Mutating a minibinder against an ImmA/IrrE family metallo-endopeptidase

The target is a bacterial metallo-endopeptidase of the ImmA/IrrE family. The site is a patch of strands and loops, with hydrophobic side chains set among charged and polar ones.

Target sequence: MISKQASILPRRLIRRYHTNDPFEIAAALDITVMERSDFQRQKGAFKVVLHNSFIFINATMSNEMKRIVCAHELGHALLHRSLGKTQECLMEFELFNITNSTEYEANLFAANLLLDDQSIESLIQDGFDVVQIARSLGTNVNLLLLKLQQMNNDNHLHLPDMPSRNFLGTISDDAGHL

Starting binder, 78 residues: SPNVPRSDVLLMIEVAYITQGWLDNAAATGATPAEVRFNQRIMRKVLRILRTQLRRMEDNGQDPPLAERVRELLERFG

In silico complex, binder last:
Amino acid sequence: MISKQASILPRRLIRRYHTNDPFEIAAALDITVMERSDFQRQKGAFKVVLHNSFIFINATMSNEMKRIVCAHELGHALLHRSLGKTQECLMEFELFNITNSTEYEANLFAANLLLDDQSIESLIQDGFDVVQIARSLGTNVNLLLLKLQQMNNDNHLHLPDMPSRNFLGTISDDAGHL
Amino acid sequence: SPNVPRSDVLLMIEVAYITQGWLDNAAATGATPAEVRFNQRIMRKVLRILRTQLRRMEDNGQDPPLAERVRELLERFG
Repeated sequence: MISKQASILPRRLIRRYHTNDPFEIAAALDITVMERSDFQRQKGAFKVVLHNSFIFINATMSNEMKRIVCAHELGHALLHRSLGKTQECLMEFELFNITNSTEYEANLFAANLLLDDQSIESLIQDGFDVVQIARSLGTNVNLLLLKLQQMNNDNHLHLPDMPSRNFLGTISDDAGHL
Repeated sequence: SPNVPRSDVLLMIEVAYITQGWLDNAAATGATPAEVRFNQRIMRKVLRILRTQLRRMEDNGQDPPLAERVRELLERFG
């Protein structure tokens, strides 16, 4: 079952801390964020180390991807803290794996933290396709698609007309690789 | 009290050395005052964690070689 906290908590954090920057929110919550250069394919990790919360981020990623990974790991820190206490800690190799409810919740948390409904709706109304919206918002297409799916399921997505058949047709395998 | 997790202590030692290495080179790399303060805060937190764990390891008689590594680190960086 998908926790409603993945949708509610990001909005409350933004209101409380007056920012959607996951690095600033982590600092405000006494969560230590540190970049690692020794990650190969691993994008990030959340771990509870000696009663302290740590987020480790692959230093080789773009600033855009570092922000998304930080938001995703912050989701784990807040929704799944007990899993960060295990010796198996939460390690992230494939950021948008939706077959695991824990990973889906962290992705949904990140999407709701980083992406604003009205900003997305405005760009759709202006005729932008999904790739153009992702570029305009400084985000990843897969995170945006997850957000759009959630907005559509909640009936919050107000399209001026039916989306063009090409709205999703610009997505390639490159957009799915992070 | 319960045994101190060895792998967690080793990770904090690694973080301490990485962070101190960054701080030692900050002037040469042109680091901003905000970046320096950020890394100083990490260092203070890690050293505090390690001091607590050293006391626990000494009280429990746990893993004297690891406790000595932590003690030497704290003398050097603390």

The binder meets target Met34, Val49, Leu50, Phe54 and Phe56, and nearby Asp30, Arg36 and Lys47, mainly through two helices. Every structure and outcome here is calculated, with none measured. Each design mutates the template, meaning the best binder so far, and is compared with it.

1. What follows from mutating lysine 45 to methionine? This second-helix lysine forms a salt bridge with target Asp30, hydrogen-bonds to its backbone and to Thr32, and rests against Asn52. Prediction: the design underperforms in silico. Met45 packs against target Phe54, which probably cannot repay the lost polar bonds.

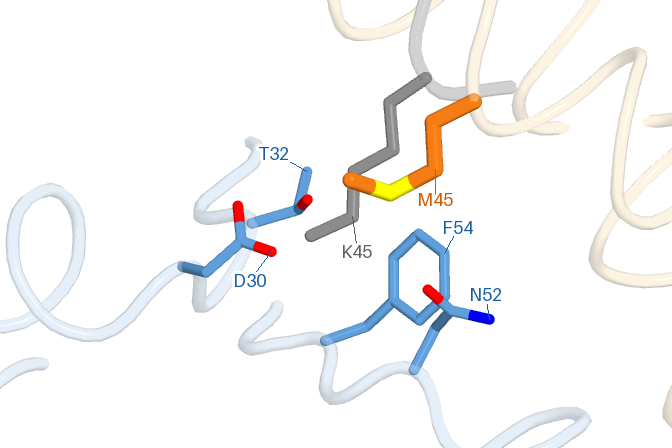
Lysine 45 to methionine near target Asp30, Thr32, Asn52 and Phe54, with the old side chain gray, the new one orange and target residues blue. Dashes in these pictures mark polar contacts in a single prediction; a bond that most other predictions lack is treated as absent in the text.

2. How do glutamate 14 to aspartate and arginine 41 to glutamate fare together? Glu14, on the first helix, pairs with target Arg36 but lies near negative Asp38; Arg41 grazes target Ala27. Prediction: the design far outperforms the template in silico and replaces it. Asp14 keeps the salt bridge, and Glu41 makes no lasting contact. The shorter acid may ease repulsion from target Asp38, though neither mutation is tested alone.

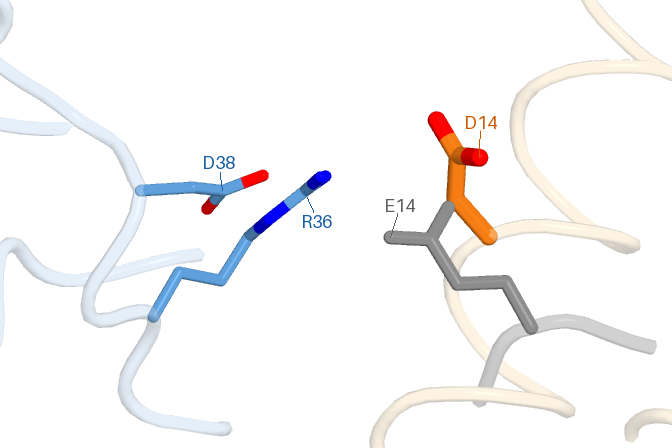
Glutamate 14 to aspartate, with target Arg36 and Asp38.

3. What does isoleucine 49 to threonine do? This second-helix residue packs against target Leu50, Asn52 and Phe54. Prediction: the design underperforms badly in silico. Thr49 still touches target Leu50 and hydrogen-bonds to Asn52, but loses Phe54, suggesting that hydrophobic packing is worth more here than a hydrogen bond.

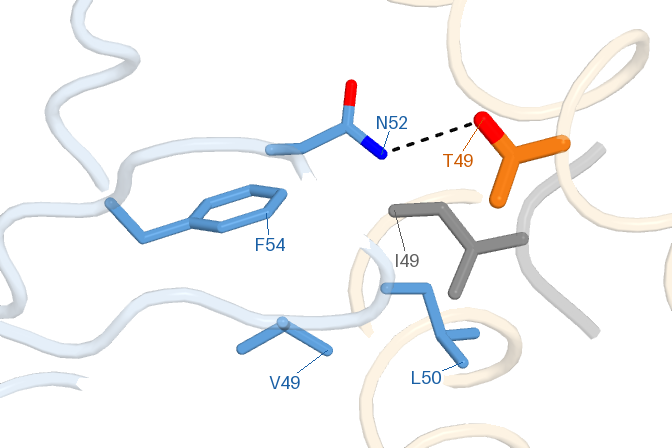
Isoleucine 49 to threonine, with target Val49, Leu50, Asn52 and Phe54.

4. What about valine 15 to tyrosine with isoleucine 49 to phenylalanine? Val15 lies against target Met34 and Phe56, and Ile49 against target Leu50, Asn52 and Phe54. Prediction: in silico, this pair underperforms by a wide margin. No reliable binding arrangement emerges; either ring may be too bulky.

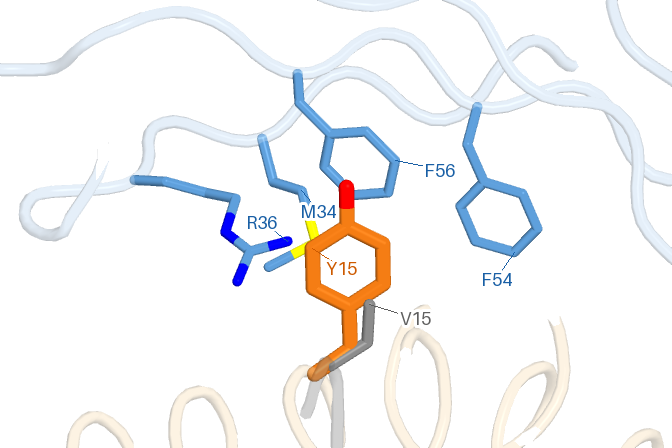
Valine 15 to tyrosine, overlaid on the template's pose, with target Met34, Arg36, Phe54 and Phe56.

5. Where do serine 7 to aspartate and isoleucine 18 to valine lead? On the first helix, Ser7 brushes target Gln87, and Ile18 brushes target Met34 and Arg36. Prediction: the design strongly underperforms in silico. Asp7 finds no steady partner, Val18 packs on target Met34, and binder Asp14 lies near target Asp38. These contacts do not clearly explain so large a drop.

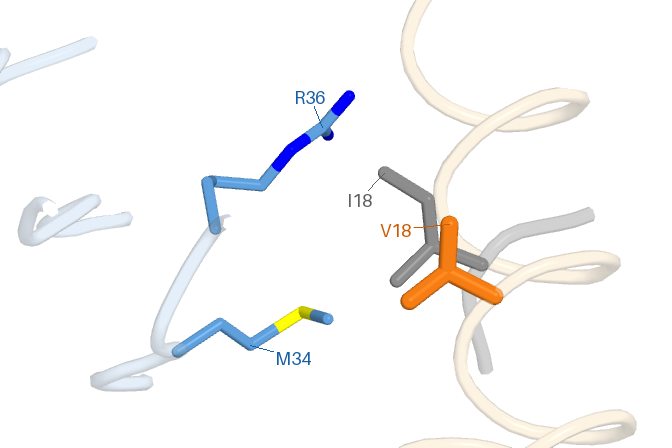
Isoleucine 18 to valine, with target Met34 and Arg36.

6. What comes of aspartate 14 to tyrosine with isoleucine 49 to valine? Asp14 pairs with target Arg36, while Ile49 covers target Leu50, Asn52 and Phe54. Prediction: the result is severe underperformance in silico, with no dependable pose. Losing the charge, shrinking the hydrophobic side chain, or both could be responsible.

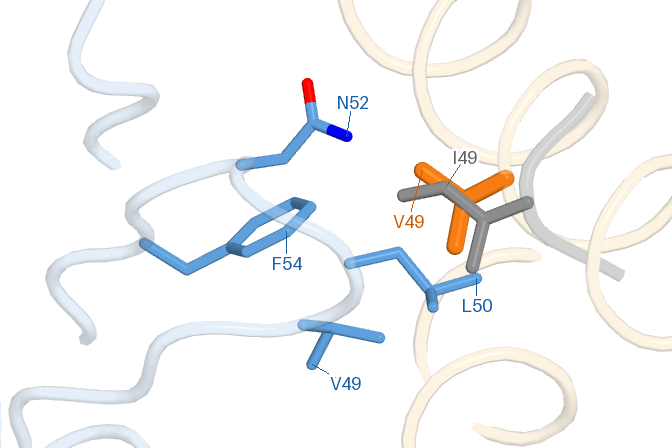
Isoleucine 49 to valine, with target Val49, Leu50, Asn52 and Phe54.

7. How does the binder take aspartate 8 to leucine and lysine 45 to threonine? Asp8, on the first helix, pairs with target Lys47 and touches Val49; Lys45 bonds to target Asp30 and Thr32. Prediction: it underperforms heavily in silico and cannot be placed with confidence. Neither replacement can form a salt bridge, which plausibly removes an anchor from each helix.

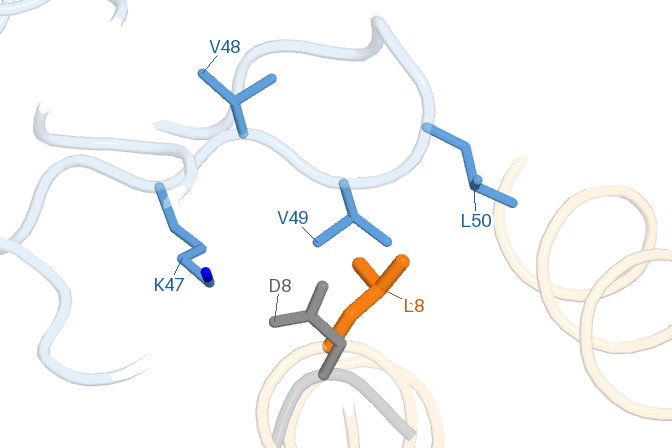
Aspartate 8 to leucine, overlaid on the template's pose, with target Lys47, Val48, Val49 and Leu50.

8. What happens with aspartate 8 to asparagine, leucine 11 to isoleucine and isoleucine 49 to glutamine? Asp8 and Leu11 meet target Lys47, Leu11 also meets target Phe56, and Ile49 packs by target Phe54. Prediction: the design greatly underperforms in silico, its pose uncertain. A lost charge, altered branching and a polar group on a hydrophobic patch are all possible causes.

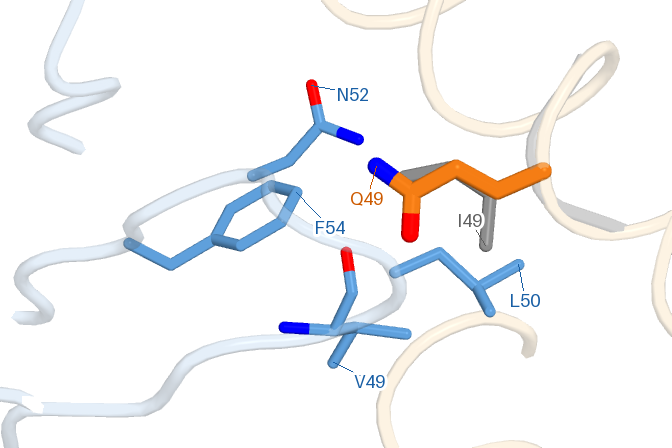
Isoleucine 49 to glutamine, overlaid on the template's pose, with target Val49, Leu50, Asn52 and Phe54.

9. What is the effect of serine 7 to leucine with leucine 11 to lysine? Ser7 skims target Gln87, and Leu11 packs against target Lys47 and Phe56. Prediction: in silico the design underperforms sharply, with no convincing placement. Lys11 may be repelled by target Lys47, although Leu7 could contribute.

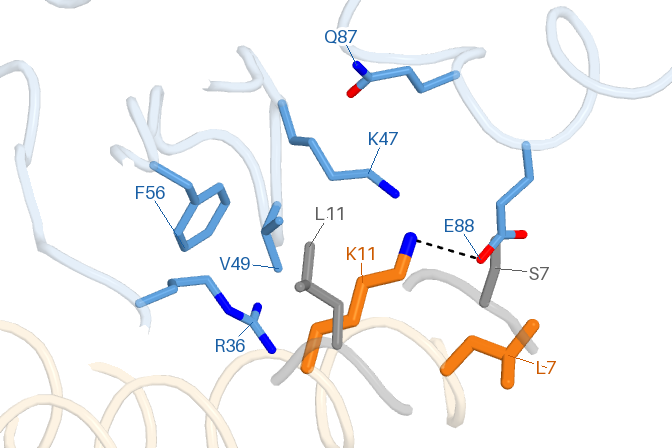
Leucine 11 to lysine and serine 7 to leucine, with target Lys47, Phe56 and Gln87 among the residues drawn.

10. How do aspartate 14 to methionine and isoleucine 49 to serine compare? The old residues engage target Arg36 and the target's Leu50 and Phe54 patch, respectively. Prediction: they far underperform the template in silico, and the pose is unresolved. Methionine cannot pair with arginine and serine offers little packing surface, so both may cost.

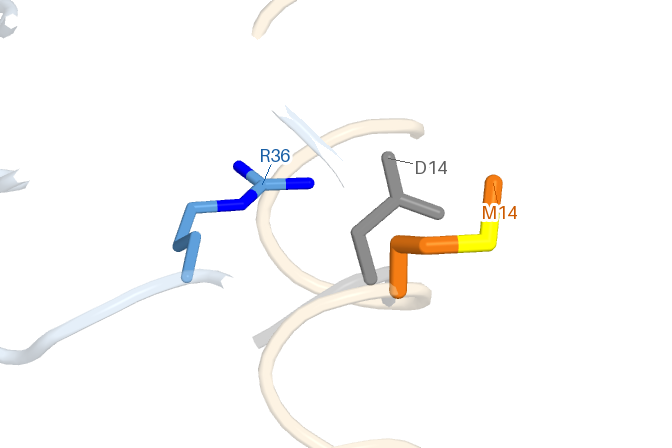
Aspartate 14 to methionine, overlaid on the template's pose, with target Arg36.

11. What results from aspartate 8 to glycine, phenylalanine 38 to leucine and isoleucine 42 to glutamate? Asp8 pairs with target Lys47; on the second helix, Phe38 grazes target Val33, and Ile42 packs on target Thr32 and Met34. Prediction: this combination underperforms drastically in silico, giving no trustworthy pose. Glycine removes a charge and can weaken a helix, while glutamate probably suits the methionine surface poorly.

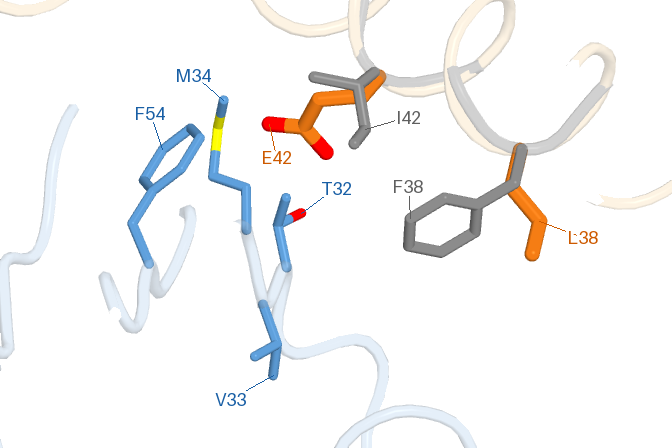
Isoleucine 42 to glutamate and phenylalanine 38 to leucine, overlaid on the template's pose, with target Thr32, Val33, Met34 and Phe54.

12. What about aspartate 14 to serine, lysine 45 to histidine and arginine 56 to lysine? Asp14 and Lys45 pair with target Arg36 and Asp30, while Arg56 only skims target Leu50. Prediction: a large underperformance in silico follows, without a settled pose. Serine is neutral and histidine mostly so, making lost salt bridges a likely cause.

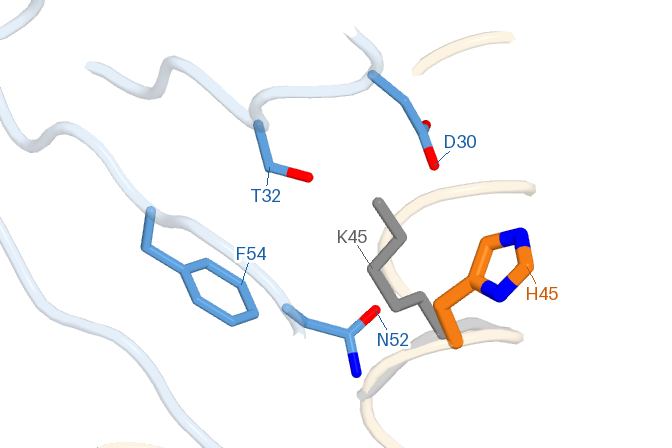
Lysine 45 to histidine, overlaid on the template's pose, with target Asp30, Thr32, Asn52 and Phe54.

13. What does tryptophan 22 to lysine do? This first-helix tryptophan has no lasting contact with the target. Prediction: the design outperforms in silico and becomes the template. Lys22 lightly touches target Met34 and Glu35, and binder Ser7 gains a hydrogen bond to target Gln87. A positive charge near the glutamate may help, though no salt bridge appears.

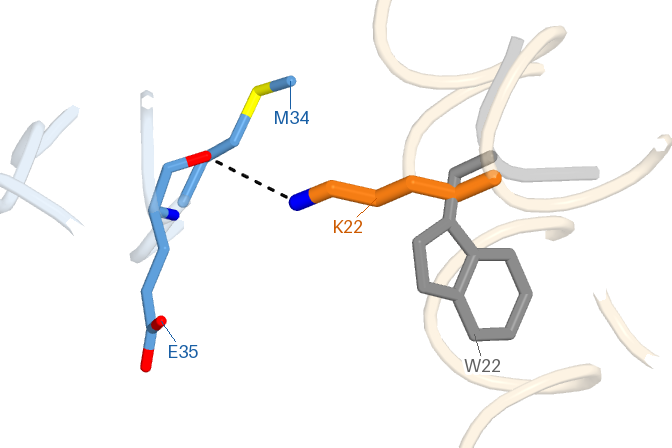
Tryptophan 22 to lysine, with target Met34 and Glu35.

14. How do aspartate 8 to glutamine and threonine 52 to valine fare? In this template, Asp8 packs on target Val49 and Thr52 on target Leu50. Prediction: together they underperform considerably in silico. Gln8 touches target Val49 and Leu50 and bonds to the latter's backbone, but Val52 loses contact, and binder Asp14 loses target Arg36. The new contacts apparently cannot offset the losses.

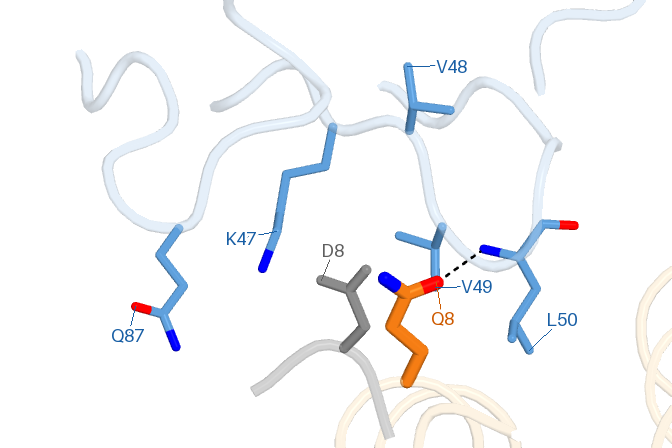
Aspartate 8 to glutamine, with target Lys47, Val49, Leu50 and Gln87 among the residues drawn.

15. What follows from leucine 11 to valine, phenylalanine 38 to leucine and isoleucine 49 to aspartate? Leu11 meets target Lys47 and Phe56, Phe38 brushes target Val33, and Ile49 covers target Leu50, Asn52 and Phe54. Prediction: the design underperforms steeply in silico. Val11 packs on target Val49 and Phe56, Leu38 has no steady partner, and Asp49 only hydrogen-bonds to target Asn52. As with threonine, lost packing at binder position 49 is a likely contributor.

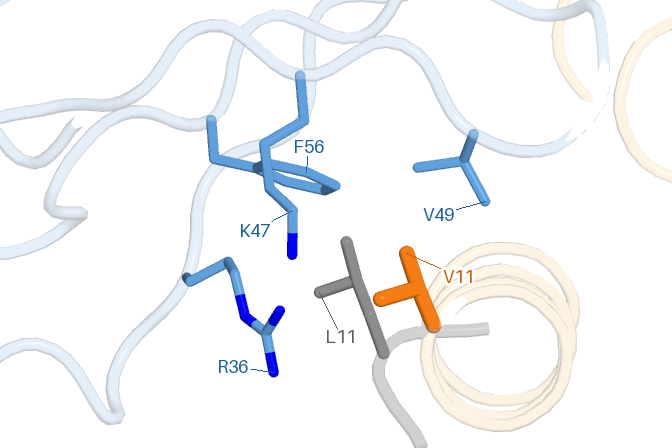
Leucine 11 to valine, with target Arg36, Lys47, Val49 and Phe56.

16. Where do valine 15 to leucine, threonine 19 to valine and proline 33 to glutamate lead? Val15 packs on target Met34 and Phe56, Thr19 grazes target Met34, and Pro33 makes no steady contact. Prediction: the design underperforms in silico. Leu15 adds target Phe54, Val19 packs on target Met34, and Glu33 stays free. However, binder Leu11 loses target Phe56 and binder Asp14 loses target Arg36, perhaps because added bulk nudges the helix.

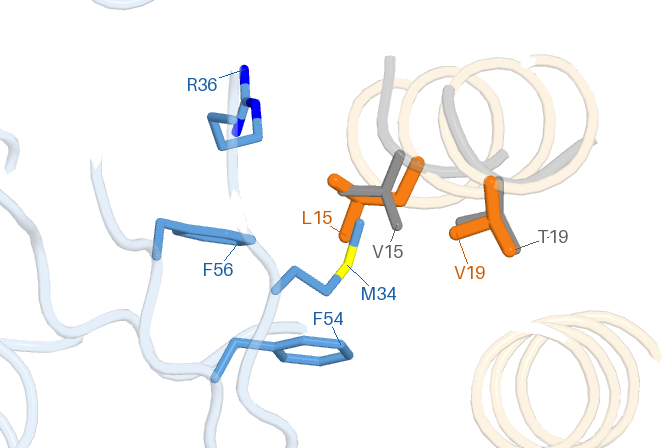
Valine 15 to leucine and threonine 19 to valine, with target Met34, Arg36, Phe54 and Phe56.

17. What comes of isoleucine 18 to valine, phenylalanine 38 to histidine and glutamine 53 to methionine? Ile18 packs on target Met34, Phe38 grazes target Val33, and Gln53 grazes target Val49 and Leu50. Prediction: in silico this design outperforms the template and takes its place. Val18 keeps target Met34, His38 hydrogen-bonds to target Val33's backbone, and Met53 packs on target Leu50. The new bond and packing may both help, but neither is isolated. Val18 also appears in design 5, so its effect is unclear.

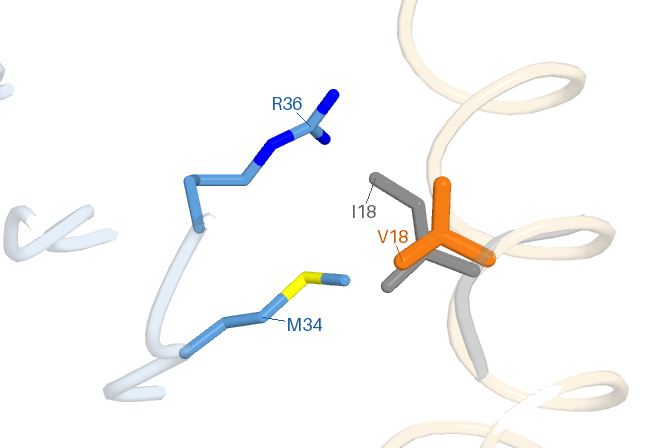
Isoleucine 18 to valine, with target Met34 and Arg36.

18. What does aspartate 8 to lysine do? Asp8 forms a salt bridge with target Lys47 and touches Val49. Prediction: the design underperforms by far in silico. Lys8 finds no steady partner, the pose shifts, and binder Lys22 and His38 lose their bonds to the target backbone. Repulsion from target Lys47 is the likely trigger.

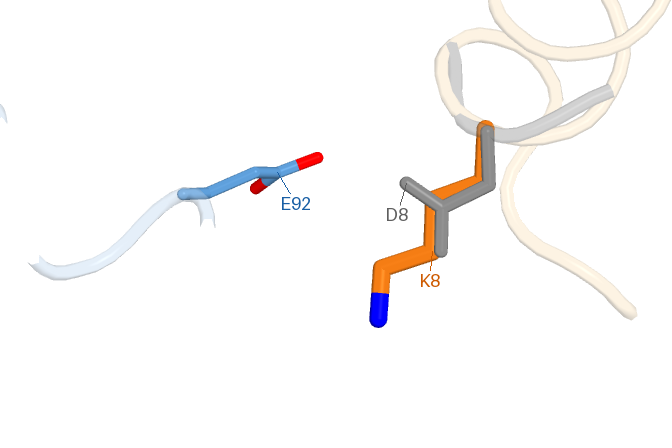
Aspartate 8 to lysine, with the earlier binder overlaid on the new pose and target Glu92 drawn.

Design 17 is the best overall, carrying Asp14, Val18, Lys22, His38, Glu41 and Met53. It far outperforms the starting binder in silico, and its interface is modelled with confidence.

Final sequence: SPNVPRSDVLLMIDVAYVTQGKLDNAAATGATPAEVRHNQEIMRKVLRILRTMLRRMEDNGQDPPLAERVRELLERFG

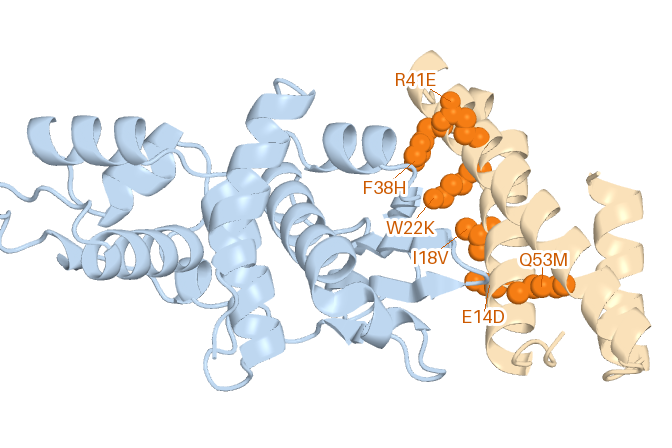
The final complex, with the target pale blue, the binder pale orange and side chains that differ from the start as orange spheres.

The predictions favor a hydrophobic center bordered by matched charges. The center uses binder Leu11, Met12, Val15, Val18, Ile42, Val46 and Ile49 against target Met34, Val49, Phe54 and Phe56, with binder Thr52 and Met53 on target Leu50. Around it, they favor an acid at binder position 8 for target Lys47, a short acid at 14 for target Arg36 (though target Asp38 remains close), and lysine at 45 for target Asp30 and Thr32. At the rim, binder Lys22 and His38 donate hydrogen bonds to the target backbone at Glu35 and Val33.

The clearest things to avoid, each tested alone, are lysine at binder position 8, methionine at 45 and threonine at 49. On weaker evidence from combined mutations, the predictions also disfavor neutral residues at 8 or 14, charges at 11 or 42, larger side chains at 15 and every other replacement tried for Ile49.